# Mutating a minibinder against the flagellar protein FliS

The target, FliS from Candidatus Trichorickettsia mobilis: MDPYAQYKSVAIKYVNKTQQVVLIFDEVIKKLYQAKKSAQENDIEEKYKSLRKAADIFDIVRAGIDVEDGNETMRYFDRFLFSASMEMEKLNIEEDIIEDTQKLIDAVRGVRDAIVVAAEAEGII

The starting binder, 93 residues long: MSEEELERALEDFFELLQRKKRRFREILRRARSEGLDPFDLLFFDFDDFDFLSEEQRQKLPKAFEAGMSFFDPRYEKYEDLDDRFRRLRRRRR

Co-folded model of the target and the binder:
């Protein structure tokens, strides 16, 4: 057994859910910035790859959400993730997306920050 | 929205949903090849935001709605259909 793999499994087990949200959202934001930069540089292939990766991350998160048994907050979260993923798909087929990609980045960051603020109010972080 | 516009939106949604369904398996395979453990990602849920008090949880929906305010309003119609489709898939498993 790989000791590094065992260490990563244990570390994941003890990471709190706020840190998980931050890691997930920051990775999506990173991909969105990569897509914006690629669009500015006319690197169409890298733009598509970055937007696809960002959407895929939120689609994976959504696969783990139990919408039927979740509370109201979880249902709104699922709606945001769905809508953001749809917006990423839309940007992936459009031209001149720099402004709209930045608006999407701001929306994702705003949600991320709201969750962090809530966790800070609880004293978790 | 006209009936024709609604019908087109429904067709676009089902086509997108089929594309996302095919991509889900590919996403898991790719994540594994890049060193991510897709099993941990799949079962690593937010559990109704149970790490927050009810007071703090109740503040989040407004932020989620604000985040969606810049998106295409047609996504709202897709959300209901997507929700029903996910429930049907869960039952078959």
């Amino acid at each position: 057994m790989d000791p590094y793999a065992q260490y990563k499994s244990v570390a994941i087990k003890y990471v709190n859910k706020t840190q998980q949200v931050v890691l997930i959202f920051d990775e999506v934001i990173k991909k969105l910035y990569q897509a914006k930069k690629s669009a500015q540089e006319n690197d169409i292939e890298e733009k598509y790859k970055s937007l696809r990766k960002a959407a895929d991350i939120f689609d994976i998160v959504r696969a783990g959400i139990d919408v039927e048994d979740g509370n109201e907050t979880m249902r709104y979260f699922d709606r945001f993730l769905f809508s953001a993923s749809m917006e990423m798909e839309k940007l992936n087929i459009e031209e001149d997306i720099i402004e709209d990609t930045q608006k999407l980045i701001d929306a994702v960051r705003g949600v991320r920050d709201a969750i962090v603020v809530a966790a800070e109010a609880e004293g978790i972080i | 929205m006209s009936e024709e516009e609604l019908e087109r939106a429904l067709e676009d949604f089902f086509e997108l949903l089929q594309r996302k369904k095919r991509r889900f398996r590919e996403i898991l395979r790719r994540a594994r090849s890049e060193g991510l453990d897709p099993f941990d990602l799949l079962f690593f849920d937010f559990d109704d935001f149970d790490f927050l008090s009810e007071e703090q949880r109740q503040k989040l929906p407004k932020a989620f709605e604000a985040g969606m305010s810049f998106f295409d309003p047609r996504y709202e119609k897709y959300e209901d259909l997507d929700d029903r489709f996910r429930r049907l898939r869960r039952r078959r498993r």

The site was largely helical. Hydrophobic target residues, including M74, F77, V111 and I115, met the binder's long loop after helix 1 and its helix 2. Charged target residues such as D56, D59, R62, D78 and R79 faced binder helices 1 and 3.

Nothing was measured experimentally: all structures and binding effects here are computational predictions. Each variant was compared with its parent, the best design up to that point.

## L16M/E26K/L52E

L16M/E26K/L52E in the binder was predicted to have a neutral influence on binding. Binder L16 had rested against target M86 and E89, whereas methionine found no steady partner. Binder position 52 gave up target A118 and A119 for a backbone hydrogen bond to target E122, and position 26 made no lasting contact either way. Losses and gains may have cancelled, and the starting design remained the parent.

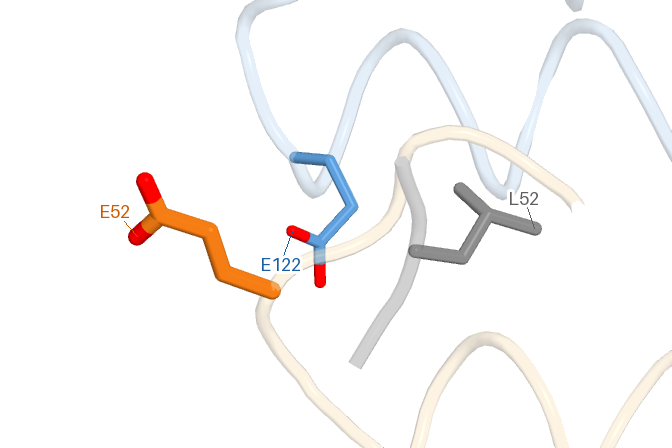
L52E near target E122, with the old binder laid onto the new pose; old side chains are gray, new ones orange and target residues blue. These views use one predicted model apiece and draw its polar contacts as dashes; the text follows the consensus of the predictions, so the two can differ.

## F49W/E79P

As long as F49W/E79P was included, the binder was expected to underperform the parent. Binder F49 had nestled among target T73, M74, F77 and I115, while binder E79 formed a salt bridge with target R79. The variant could not be placed reliably, so its contacts were unknown. Tryptophan may have crowded the pocket, or proline, lacking a backbone NH, may have disturbed helix 3.

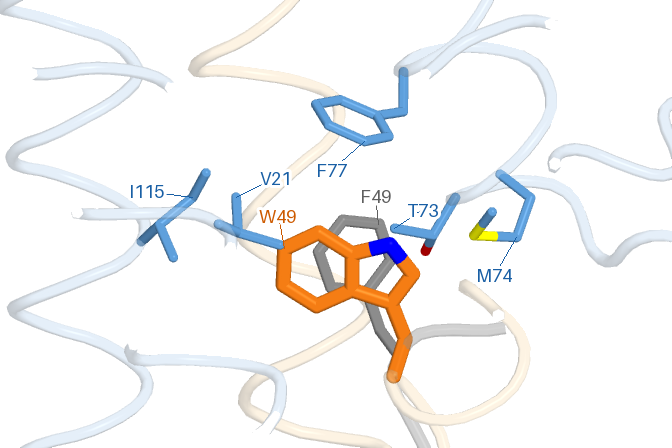
F49W with target V21, T73, M74, F77 and I115.

## F44Y/R57N

When the binder carried F44Y/R57N, its predicted affinity fell. Binder F44 had leaned on target Q20, and binder R57 had hydrogen-bonded through its backbone to target T73. Asparagine could in principle keep a backbone bond, and tyrosine adds only a hydroxyl. With no dependable model of the complex, the loss went unexplained.

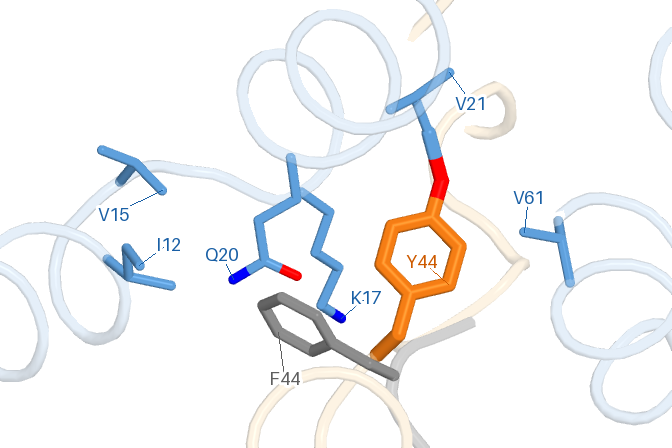
F44Y with target I12, V15, K17, Q20, V21 and V61.

## E26D/E65Y/F71L

E26D/E65Y/F71L was predicted to disfavor binding. Binder E26 had no steady partner, E65 had touched target Y76, and F71 had spread across target F80, S83, A84, E87, L104 and A107. Leucine might cover that broad patch less fully than a flat ring, but the binding mode was uncertain and no mutation could be singled out.

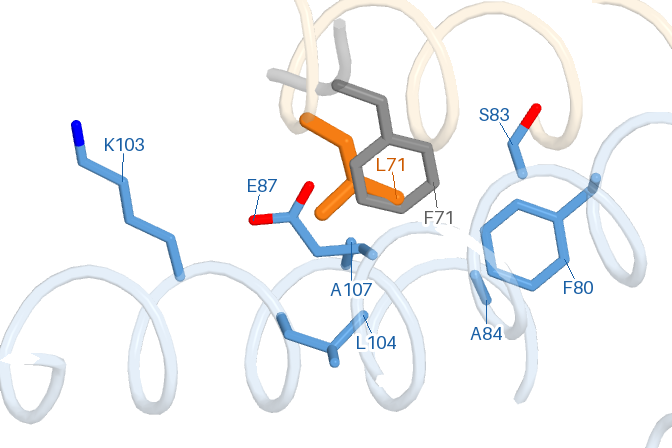
F71L with target F80, S83, A84, E87, K103, L104 and A107.

## K20Y/G67I/R90G

With K20Y/G67I/R90G included, the binder was expected to fall far behind the parent, and no credible arrangement emerged. Binder K20 had formed salt bridges with target D59 and E89, as R90 had with target D66 and D69; neither replacement carried a charge. Binder G67 had grazed target F80, A107 and V111, where a branched side chain might not fit.

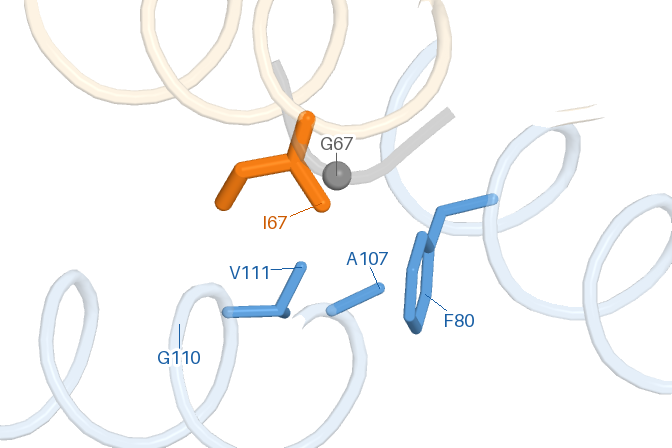
G67I with target F80, A107, G110 and V111.

## R23V/L42F/F64V

Once the binder carried R23V/L42F/F64V, its computed affinity dropped sharply. Binder F64 had sat among target Y76, F77, V111 and I115, and the much smaller valine could have left a cavity. Binder R23 had paired with target D56 and E89, despite the like charge of nearby target R52, while L42 had no regular contact. These remained suspects only, since the variant's position on FliS was unresolved.

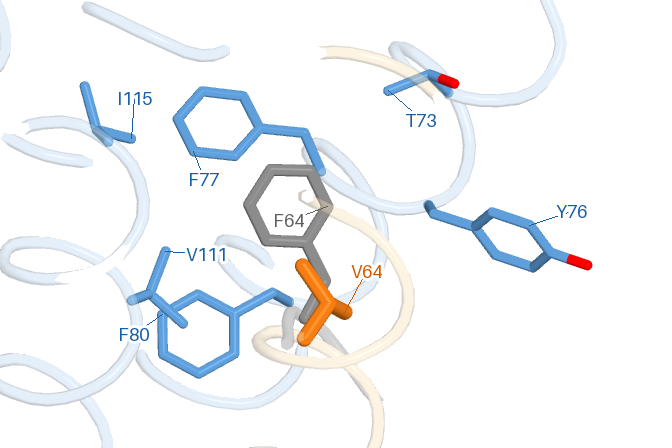
F64V with target T73, Y76, F77, F80, V111 and I115.

## F49I/D50S/F71L

F49I/D50S/F71L was predicted to disfavor binding strongly and gave no trustworthy complex. Binder D50 had not engaged the target steadily, but F49 and F71 each covered a largely nonpolar patch. Their replacements stayed hydrophobic, suggesting that size and shape mattered as well as greasiness.

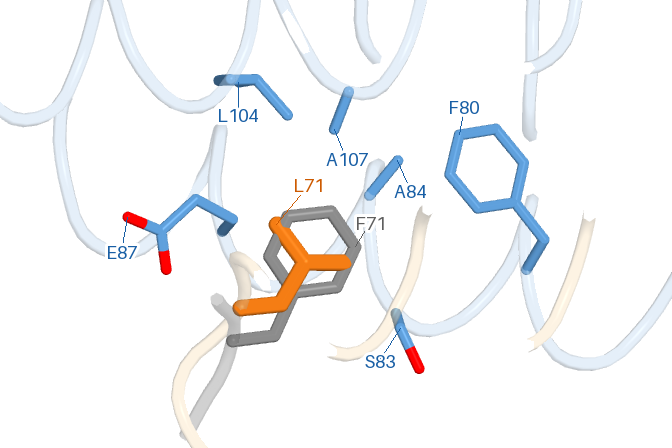
F71L with target F80, S83, A84, E87, L104 and A107.

## D40V/F64Y/R90Y

As long as it included D40V/F64Y/R90Y, the binder was expected to trail the parent. Binder D40 had lacked a steady partner. Tyrosine at binder position 64 would bring a hydroxyl toward target F77, V111 and I115, and burying an unpaired polar group is costly. R90Y also removed the charge facing target D66 and D69. The modelled placement was too doubtful to confirm either explanation.

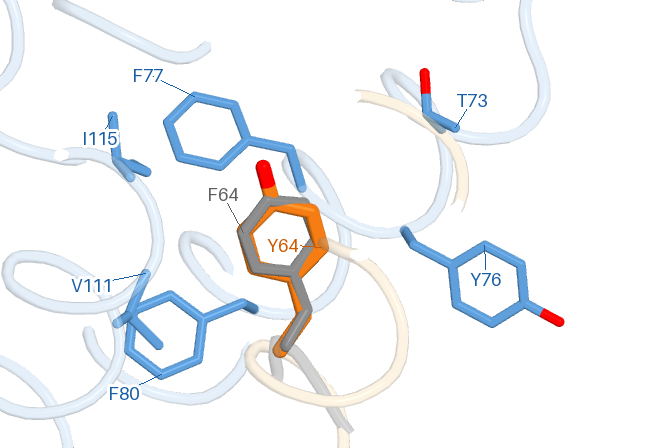
F64Y with target T73, Y76, F77, F80, V111 and I115.

## F49V/A63L/G67V

With F49V/A63L/G67V, the binder's predicted affinity fell steeply, and no convincing binding mode remained. Valine shrank binder position 49, while the other mutations enlarged A63 and G67, which had only brushed the target around V111. Small residues on a helix face often permit close approach, so added bulk may have pushed binder helix 2 away.

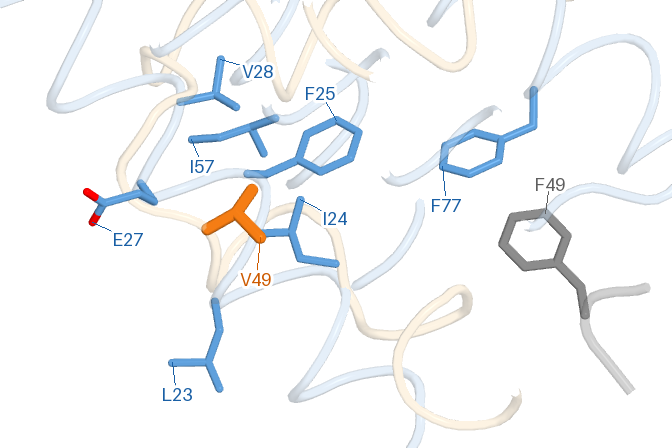
F49V, with the variant laid onto the earlier design's pose, beside target L23, I24, F25, E27, V28, I57 and F77.

## F51Y/R57K

F51Y/R57K was computed to disfavor binding. Binder F51 had lain along target K17, and R57 had made its backbone bond to target T73. Both substitutions were conservative, and the old contacts did not explain the decline; the new ones could not be established. Like R57N before it, R57K came with another mutation, so arginine's importance stayed unproven.

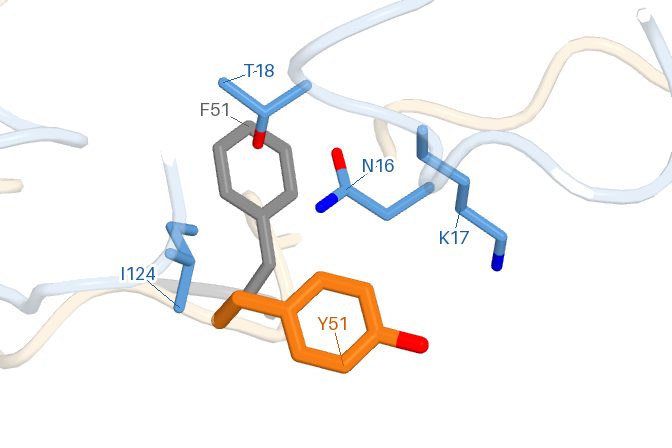
F51Y with target N16, K17, T18 and I124.

## L17K/R25F

With L17K/R25F included, the binder was predicted to outbind the parent by a wide margin. Neither helix 1 position held a steady target contact before or after, so direct contacts did not explain the gain. The binder did shift on FliS: its F13 left target F82, and its L16 left target M86 and E89. Meanwhile, binder D48 gained a hydrogen bond to target N71, and the F46 backbone gained one to target Q20.

The mutations may have changed how helix 1 settled within the binder. Both were carried forward in the new parent.

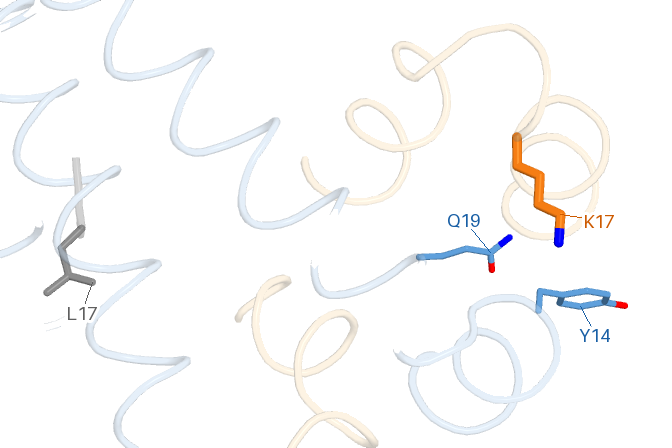
L17K with target Y14 and Q19, the old binder laid onto the new pose.

## L36I/F46L/Y78L

When the binder carried L36I/F46L/Y78L, its predicted affinity fell a long way. Leucine at binder position 46 still reached target M74 and F77, but lost target K17, V21 and the backbone bond to Q20. Binder position 36 let go of target Y4, while position 78 stayed against target F82. Binder D47 also lost its salt bridge to target K17, so a loosened loop was a plausible cause.

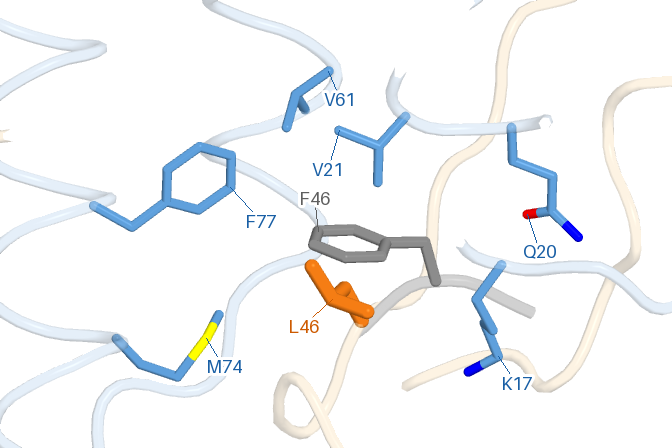
F46L with target K17, Q20, V21, V61, M74 and F77.

## L28F/M68K/E79A

L28F/M68K/E79A was predicted to favor binding. Binder F28 reached target I60, a hydrophobic contact that leucine had not held. Binder K68 kept target F80 and S83, presumably through its nonpolar stem, but no longer lay against R79. Binder A79 still touched target R79 and F82, and nearby binder E76 gained a salt bridge to target R79.

Binder F71 lost target F80 and A107, so the improvement involved trade-offs. No mutation could take sole credit, and all three passed into the new parent.

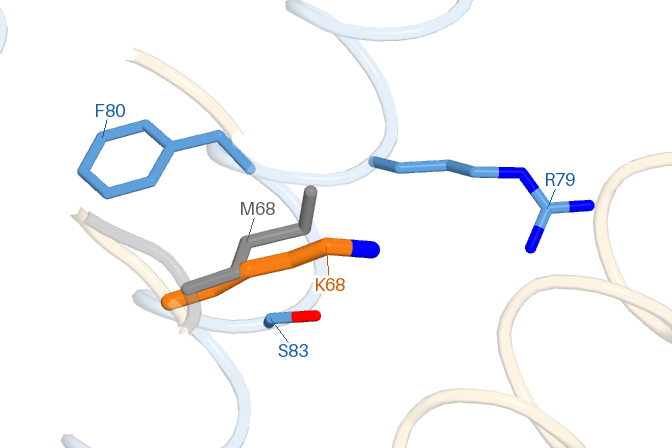
M68K with target R79, F80 and S83.

## F49S/S53N/A79Y

As long as F49S/S53N/A79Y was present, the binder was expected to underperform the parent. Serine at binder position 49 abandoned the pocket around target M74, F77 and I115, and binder N53 lost the hydrogen bond to target E122. Binder Y79 added a hydrogen bond to target D78, but the binder shifted and its Y24 site, then still phenylalanine, slipped off target I60. The new polar contact apparently could not repay the losses.

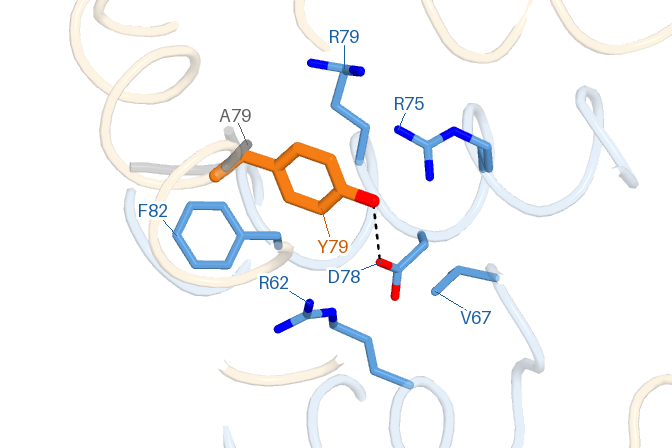
A79Y with target R62, V67, R75, D78, R79 and F82.

## F13V/F24Y/D83E

Once the binder carried F13V/F24Y/D83E, its predicted affinity rose. Binder Y24 kept the ring's contacts with target D56, D59 and I60 and added hydrogen bonds to both aspartates. Binder D83 had scarcely reached the target, whereas glutamate, one methylene longer, formed salt bridges with target R75 and R79. Binder V13 retained target M86 and E89 but gave up K90 and I93.

The new polar pairings probably outweighed that loss and the loss of binder K20's salt bridge to target D59. This variant became the parent.

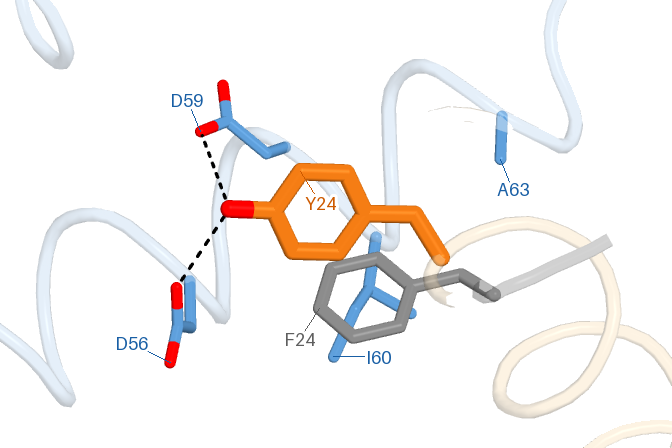
F24Y with target D56, D59, I60 and A63.

## E76Q/D82N/R86I

E76Q/D82N/R86I was predicted to disfavor binding strongly. Binder E76 had paired with target R79, binder D82 with target R62, and binder R86 with target D78 and the backbone of R62. Afterwards, binder Q76 only skimmed target R79, N82 rested on target F82, and I86 grazed target V67. Neutralizing these positions removed some like-charge repulsion, but the lost salt bridges seemed to matter much more.

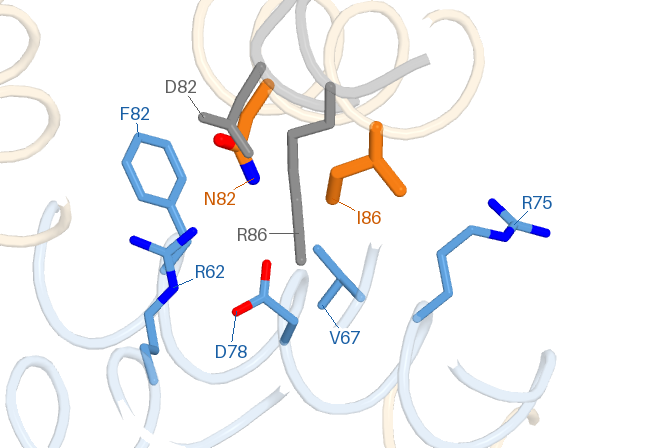
R86I and D82N with target R62, V67, R75, D78 and F82, the old binder laid onto the new pose.

## Y24F/L60Y

With Y24F/L60Y included, the binder was expected to lag far behind the parent and could not be positioned with confidence. Y24F removed the hydroxyl that had bonded to target D56 and D59. Binder L60 had fitted against target T73, A114 and I115, where tyrosine may have been too large. Earlier parents had tolerated F24, which made L60Y a reasonable suspect, although it was never tried alone.

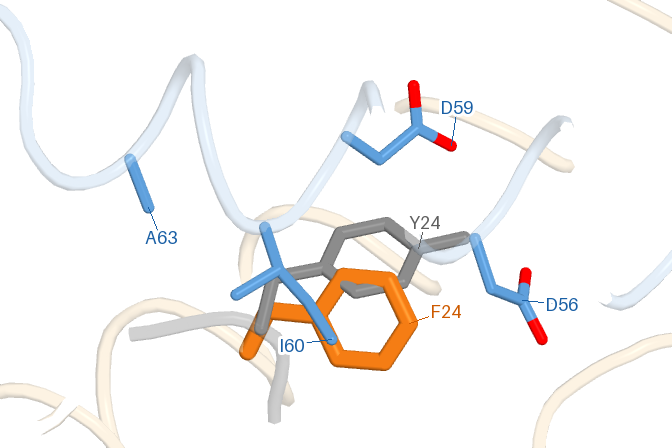
Y24F with target D56, D59, I60 and A63.

## The final design

The best design overall was the F13V/F24Y/D83E variant, which also carried L17K/R25F and L28F/M68K/E79A. It was predicted to bind far better than the starting design, with a confidently modelled interface. Binder K17, initially without a steady partner, now formed salt bridges with target D59 and E89 and a hydrogen bond with target S85.

Its sequence: MSEEELERALEDVFELKQRKKRRYFEIFRRARSEGLDPFDLLFFDFDDFDFLSEEQRQKLPKAFEAGKSFFDPRYEKYADLDERFRRLRRRRR

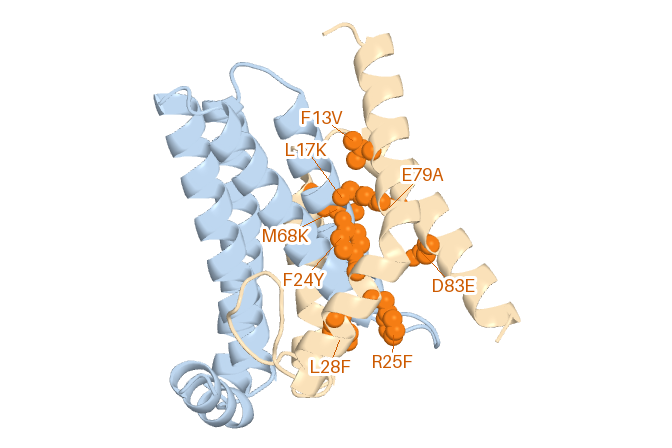
The whole final complex, with the target pale blue, the binder pale orange and side chains that differ from the start as orange spheres.

## What FliS wants from a binder

The predictions favored phenylalanine at binder positions 46, 49 and 64, covering the hydrophobic surface around target M74, F77, V111 and I115, and at position 71 near target A84 and L104. Beside them, they favored leucine at binder position 60 and small residues at 63 and 67. Because mutations always came in groups, these preferences were inferred from patterns.

Around that core, the predictions favored complementary polar groups. Binder K17 and Y24 served the acidic patch of target D56, D59 and E89. On helix 3, binder E76, D82 and E83 met target R79, R62 and R75, while binder R86 and R90 met target D78, D66 and E68.

The changes to avoid, by the same predictions, were resizing the core phenylalanines or making them polar, crowding the helix 2 face, putting proline into helix 3, and neutralizing that helix's salt-bridge network.